Side-chain replacements in a minibinder against a DUF1307 protein

The target was the DUF1307 domain-containing protein of Copranaerobaculum intestinale.

Target sequence: MKKLFVLAMGALLLSGCGGGDKSVTCKMDLNGMSAAAELKYDSDKKITGMKLTSELTVPDAIMDDQTQLKKFKKSLEASNKKFETKGVVSKTELKESEKKASLVITVDKEAITKDGADEVGFYYTKDVKKAVKEYKNNGFTCGDVK

Starting 84-residue minibinder: MKNILYKLLKMAFDFMDEKIDLYEEIKAEVDKIGDREKARDFVAAQIKEVDDDDKFLLYLMLYYAFGFSDEEIEELRKKVDENS

Predicted complex (target, then binder):
Amino acid sequence: MKKLFVLAMGALLLSGCGGGDKSVTCKMDLNGMSAAAELKYDSDKKITGMKLTSELTVPDAIMDDQTQLKKFKKSLEASNKKFETKGVVSKTELKESEKKASLVITVDKEAITKDGADEVGFYYTKDVKKAVKEYKNNGFTCGDVK
Amino acid sequence: MKNILYKLLKMAFDFMDEKIDLYEEIKAEVDKIGDREKARDFVAAQIKEVDDDDKFLLYLMLYYAFGFSDEEIEELRKKVDENS
């Protein structure tokens, strides 16, 4: 069997890949707080969606104080309401037994402006390569844009 | 952005946006003081002056931004709780 035939079969397999629904993830973990930003982009390298996931361990000073815990829970709920419009959805969770709080923010295409996702306030460009550069400049580790 | 931890807290939990001035004031004074024991005494005094309803934000700042352990924060909390 000649190697030329195997190369032609490999090229056929590559032609089966769809375009326009790729993603890249930027992550940071600092002092037990973690964040991940998943950036979805089309074949023109324009961001079409974003998902931010973050989690932190809640200090004992909050967990062991009924007044502070109540206020912390209210702050988590307010985060949901702040982003509850125009293609931005947020969801918070407090797992009291684990002392873990999480926030998930999803930004759809309509909320991502010409120069970025202004409603979430942390970058200004729709170009996924520029956005990844900005995340790296802010201490995130990112995958490849392809 | 130089304060990645602050940006992460803001992005994640939006609570730092309401207290960014408090964080910046405390951070600036701690840096100016330099001495660890004197900086701790300054931070303890700020805990007494912050509204009870907002102390959870200060505890998060102490824990994540200033690197205080749970034991160190407990010590600060006990000093503030002299009214109880």

All structures and effects described here came from computation, and none was measured experimentally.

1. Ala12Trp was predicted to be beneficial and became the working design. In binder helix 1, alanine had only grazed target Ser54 and Leu103. Tryptophan lay against both, reached target Glu55, Leu56, Leu76, Ala101 and Ser102, and hydrogen-bonded to Ser54. The large indole probably filled unused space, outweighing losses that included a salt bridge from binder Asp14 to target Lys82.

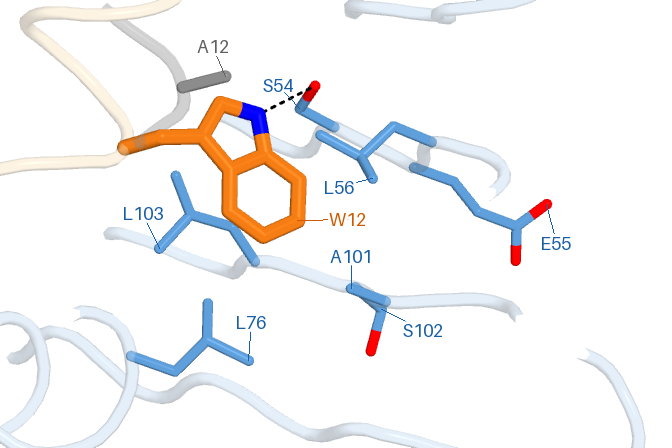
Ala12Trp, with the old side chain gray, the new one orange, and target residues including Ser54, Leu56, Leu76 and Leu103 blue. Dashes in these pictures mark polar contacts in a single prediction; only those that persist from model to model count as bonds in the text.

2. With Tyr63Glu, the design was far less likely to bind, by the model. Tyrosine in binder helix 4 had rested on target Pro59, whereas the variant could not be placed reliably on the target. A carboxylate was presumably a poor partner for the nonpolar proline ring, and tyrosine stayed.

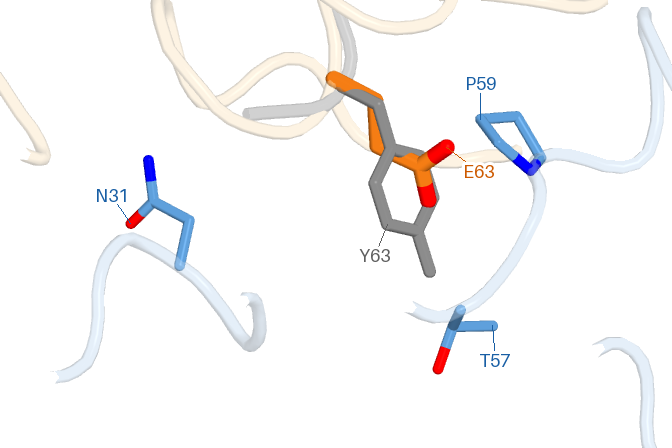
Tyr63Glu overlaid on the earlier design's pose, beside target Asn31, Thr57 and Pro59.

3. Tyr63Val was predicted to be neutral and was not adopted. Valine touched target Pro59 as tyrosine had. Taken with the glutamate result, this suggested that the site needed nonpolar surface but not necessarily an aromatic ring.

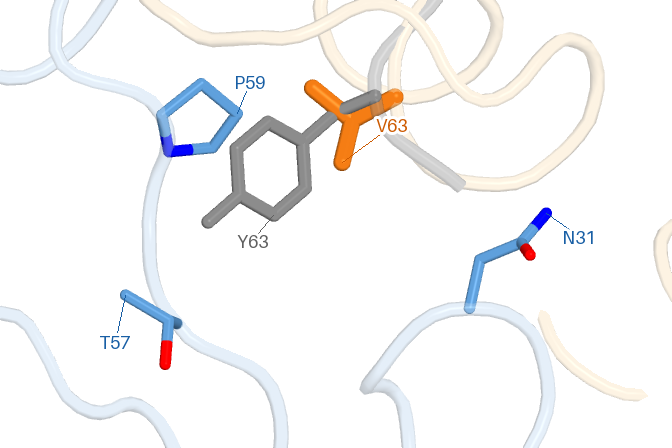
Tyr63Val beside target Asn31, Thr57 and Pro59.

4. The Tyr59Glu design was predicted to bind worse and was set aside. Tyrosine in binder helix 4 had covered target Ala61 and Ile62, while glutamate found no lasting partner. The shorter, charged side chain probably left this hydrophobic patch uncovered.

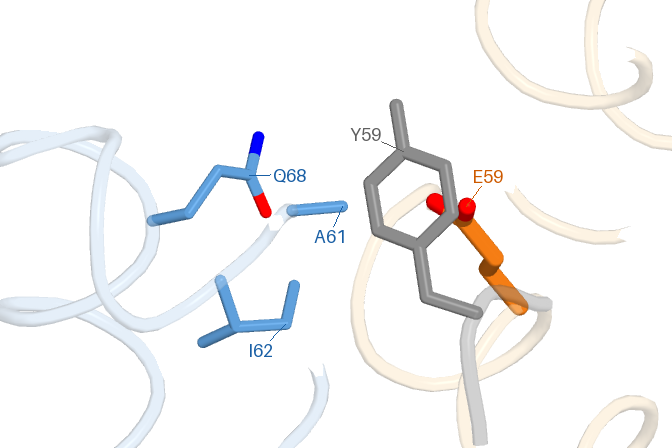
Tyr59Glu near target Ala61, Ile62 and Gln68.

5. Leu60Trp was predicted to destabilize the complex, so leucine remained. Tryptophan in binder helix 4 kept leucine's contacts with target Pro59 and Ile62 and added Leu56 and Phe72. Elsewhere, contacts both formed and broke, with binder Met11 leaving target Phe122 and binder Arg77 leaving target Ala61. The extra bulk may have disturbed the surrounding fit even as it touched more of the target.

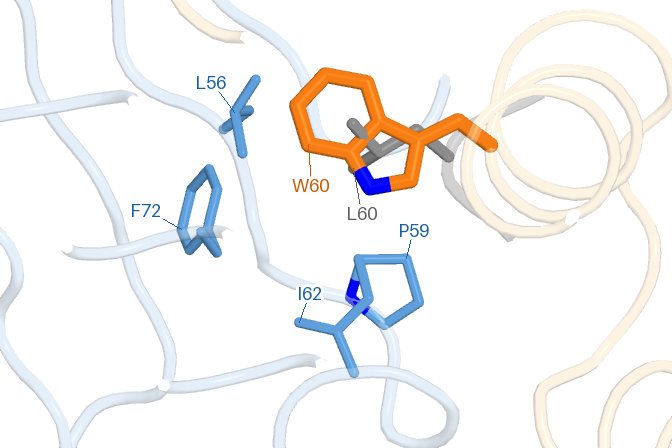
Leu60Trp among target Leu56, Pro59, Ile62 and Phe72.

6. Tyr64Leu/Asp70Val was predicted to be severely damaging and was discarded. Binder Tyr64, in helix 4, had lain against target Asn31, Gly32, Met33 and Leu56 and hydrogen-bonded to the Thr57 backbone. Binder Asp70, in helix 5, had bonded to the backbone of target Asp60. No dependable arrangement emerged for the variant, perhaps because neither new side chain could form hydrogen bonds, but the two effects could not be separated.

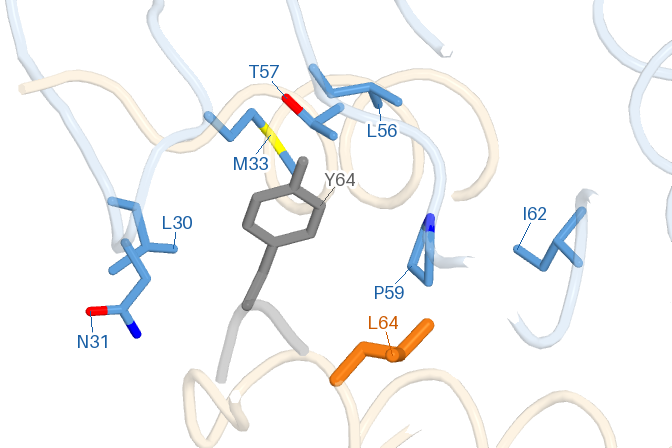
Tyr64Leu overlaid on the earlier design's pose, near target Asn31, Met33, Leu56 and Thr57.

7. Phe56Trp made the design more likely to bind, by the model, and was carried forward. In binder helix 4, both rings contacted target Ile62, Lys71 and Phe72, and a backbone hydrogen bond with target Gln68 persisted. Tryptophan traded packing against Gln68 for target Ser75, while binder Phe15 gained contact with target Lys82 and Phe83. The broader ring may have seated both binder helices more favorably.

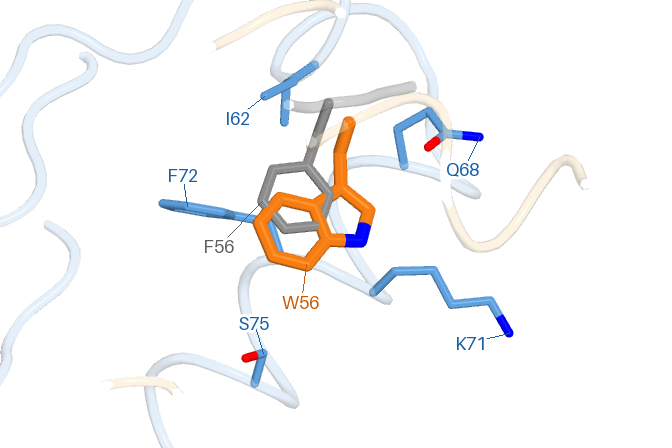
Phe56Trp with target Ile62, Gln68, Lys71, Phe72 and Ser75.

8. Met1Lys/Phe15Met was predicted to be tolerated without benefit, leaving the working design unchanged. At the binder's amino terminus, methionine had touched target Asn137, whereas lysine only brushed target Leu30. In helix 1, Met15 kept phenylalanine's contacts with target Lys82, Phe83 and Leu103 but lost Ser79, Ser90, Thr92 and Ile105. The contacts did not explain why this loss carried no apparent cost.

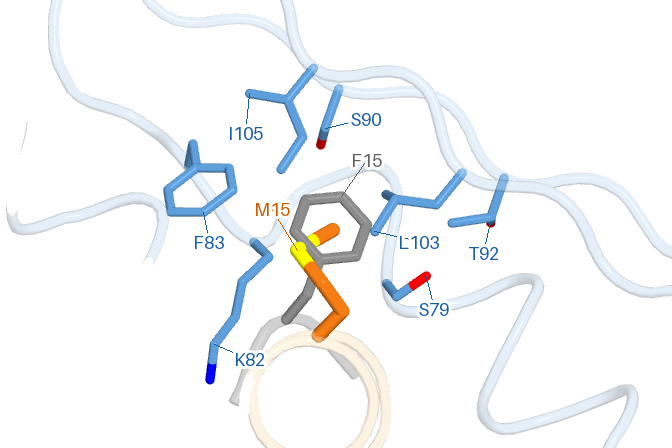
Phe15Met among target residues including Lys82, Phe83, Leu103 and Ile105.

9. Leu8Ile/Asp70Asn was predicted to stabilize the complex, and both replacements entered the working design. In binder helix 1, isoleucine retained target Met33 and Ala35 and exchanged Met28 and Phe122 for Phe140. Binder Asn70 kept the hydrogen bond to the backbone of target Asp60 and gained another to that residue. Removing a negative charge beside Asp60 plausibly relieved repulsion, although neither replacement was tested alone.

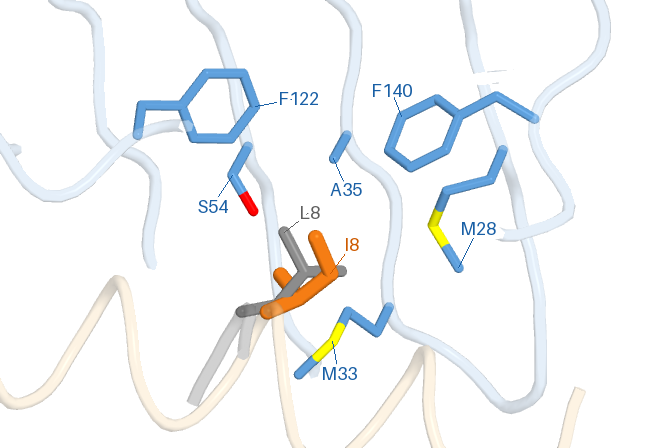
Leu8Ile near target Met28, Met33, Ala35, Phe122 and Phe140.

10. Ile4Met/Phe15Met was predicted to be deleterious and was dropped. In binder helix 1, Met4 still touched target Asn138 and Phe140 but lost Met28. Binder Met15 gave up target Ser90, Thr92 and Ile105 and a backbone hydrogen bond with Lys82. Phe15Met had appeared in a neutral pair earlier, but its partner and background differed here, so Ile4Met could not be assigned the whole cost.

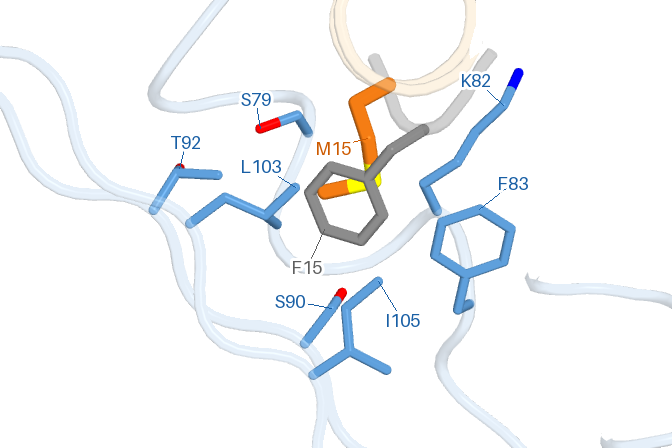
Phe15Met beside target Ser79, Lys82, Phe83, Ser90, Thr92, Leu103 and Ile105.

11. The Ile8Val design was predicted to bind about as well as the working design, which kept isoleucine. Valine held on to target Met33 and Ala35 and touched Met28 in place of Phe140. This nonpolar patch apparently accepted a smaller branched side chain.

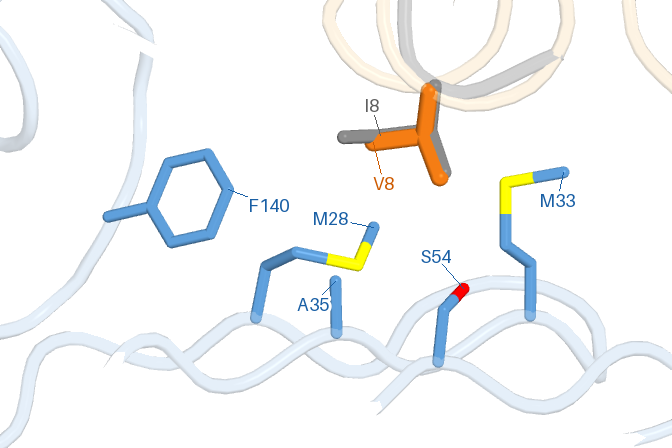
Ile8Val near target Met28, Met33, Ala35 and Phe140.

12. Leu60Gln was predicted to destabilize the complex greatly and was rejected. Leucine had nestled against target Pro59 and Ile62, but glutamine scarcely reached Ile62. The binder shifted, and its Lys7 lost a hydrogen bond to target Asn138. Alongside Leu60Trp, this pointed to a site suited to a hydrophobic side chain of moderate size.

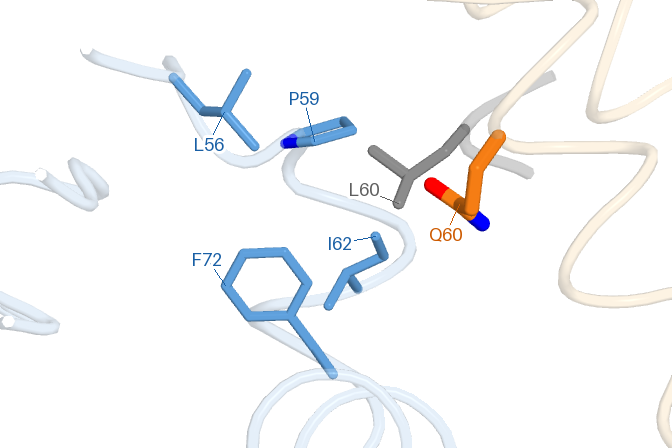
Leu60Gln with target Leu56, Pro59, Ile62 and Phe72.

13. Glu74Lys was predicted to be neutral and was not retained. Neither side chain at this position in binder helix 5 engaged the target persistently, which probably explained why reversing the charge mattered so little.

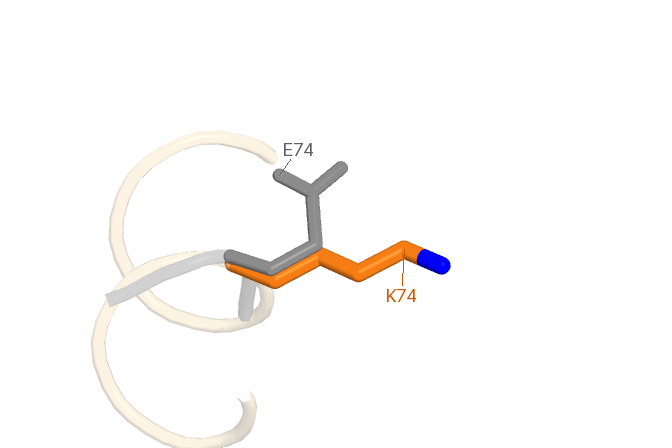
Glu74Lys, with no target residue near enough to be drawn.

14. With Trp56Phe, the design was predicted to bind worse, and tryptophan stayed. Phenylalanine kept target Ile62, Gln68, Lys71 and Phe72 but lost Ser75, while binder Phe15 parted from target Ser79 and Lys82. This reversal of design 7 supported the inference that the larger ring also helped position binder helix 1.

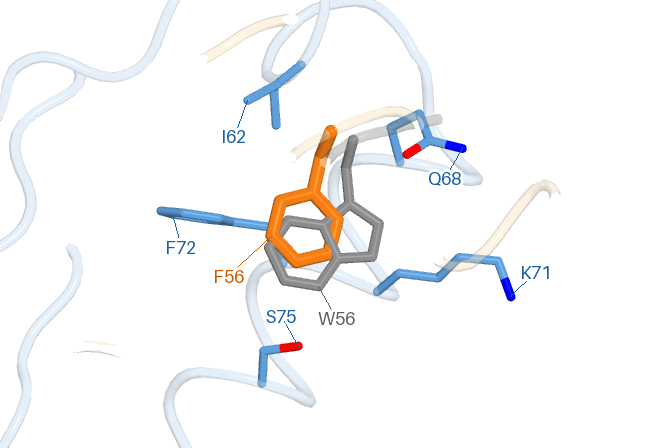
Trp56Phe with target Ile62, Gln68, Lys71, Phe72 and Ser75.

15. Met11Leu/Ala45Glu left the design about as likely to bind, by the model, and was not carried forward. Leucine in binder helix 1 met target Phe122 as methionine had, an apparently equivalent hydrophobic contact. Binder position 45, in helix 3, had no consistent target partner before or after.

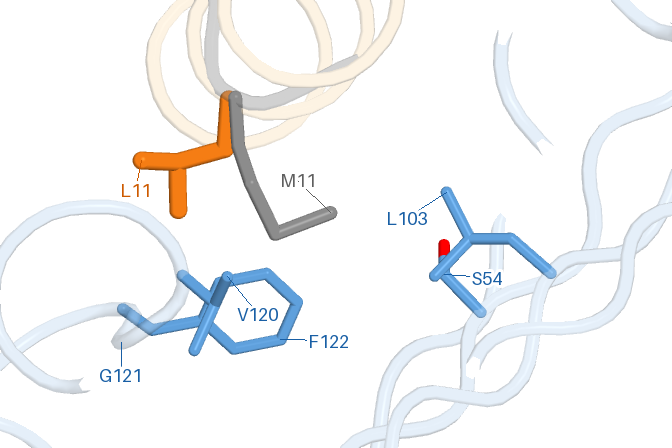
Met11Leu near target Ser54, Leu103, Val120, Gly121 and Phe122.

16. Ile8Met was predicted to be tolerated but brought no gain, so isoleucine remained. Methionine kept target Met33 and Ala35 and reached Met28 and Phe122 instead of Phe140. As with valine, one set of nonpolar contacts seemed to substitute for another.

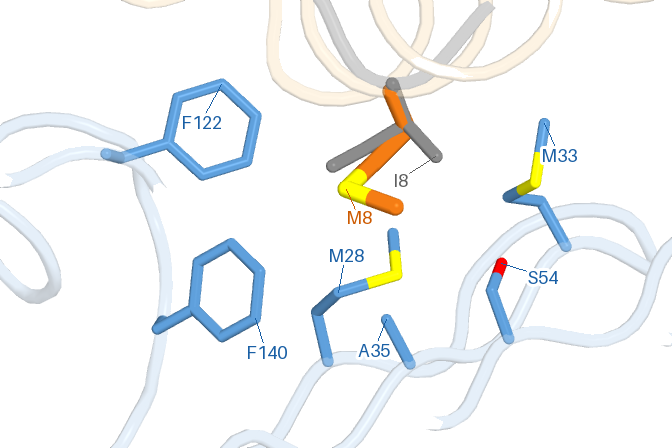
Ile8Met among target Met28, Met33, Ala35, Phe122 and Phe140.

17. Tyr64Phe was predicted to be strongly deleterious, and tyrosine was kept. Phenylalanine still lay against target Gly32, Met33 and Leu56, but the hydrogen bonds to the Gly32 and Thr57 backbones disappeared, as did those from binder Lys7 and Phe15. Since only a hydroxyl had been removed, that group probably anchored the ring. Its absence may also have contributed to the outcome of design 6.

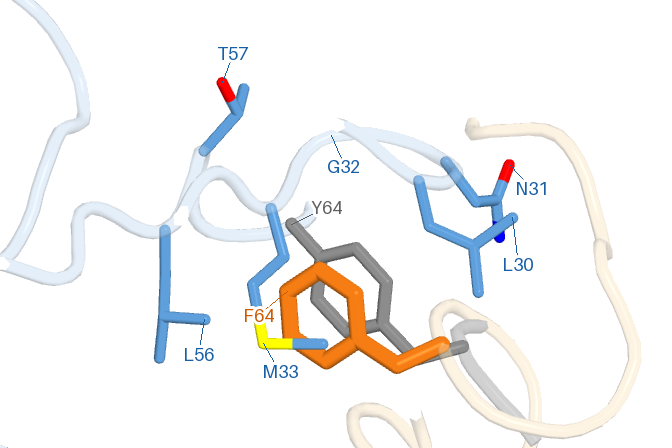
Tyr64Phe beside target Asn31, Gly32, Met33, Leu56 and Thr57.

The best design overall was design 9, which carried Leu8Ile/Ala12Trp/Phe56Trp/Asp70Asn. It was predicted to bind far better than the starting design, and its interface was modelled with confidence.

Final sequence: MKNILYKILKMWFDFMDEKIDLYEEIKAEVDKIGDREKARDFVAAQIKEVDDDDKWLLYLMLYYAFGFSNEEIEELRKKVDENS

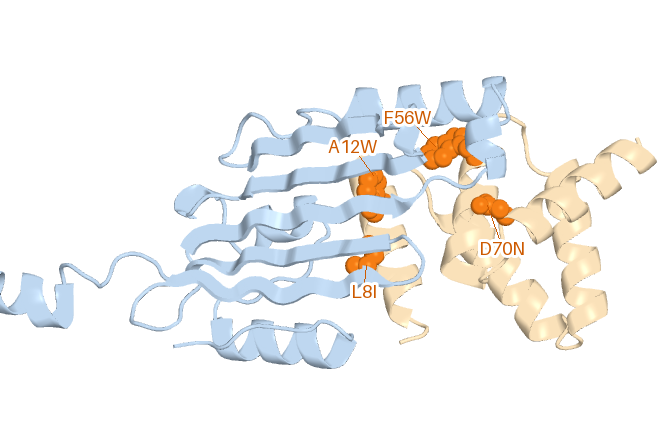
The final complex, with the target pale blue, the binder pale orange, and the side chains from Leu8Ile/Ala12Trp/Phe56Trp/Asp70Asn as orange spheres.

The predictions favored a largely hydrophobic interface carried by binder helices 1 and 4. Tryptophan was preferred at binder position 12, against target Ser54, Leu56 and Leu103, and at position 56, against target Ile62, Phe72 and Ser75. Binder position 64 called for tyrosine, with its hydroxyl reaching the target backbone. Over target Pro59, Ala61 and Ile62, the binder fared best with tyrosine at 59, leucine at 60, and tyrosine or valine at 63.

Binder position 8 accepted isoleucine, valine or methionine. Uncharged Asn70 beside target Asp60 was supported only by a paired replacement, as was keeping binder Ile4 and Phe15. The predictions argued against glutamate at binder positions 59 and 63, a polar or very bulky residue at 60, a return to the smaller residues at 12 and 56, and loss of the hydroxyl at 64.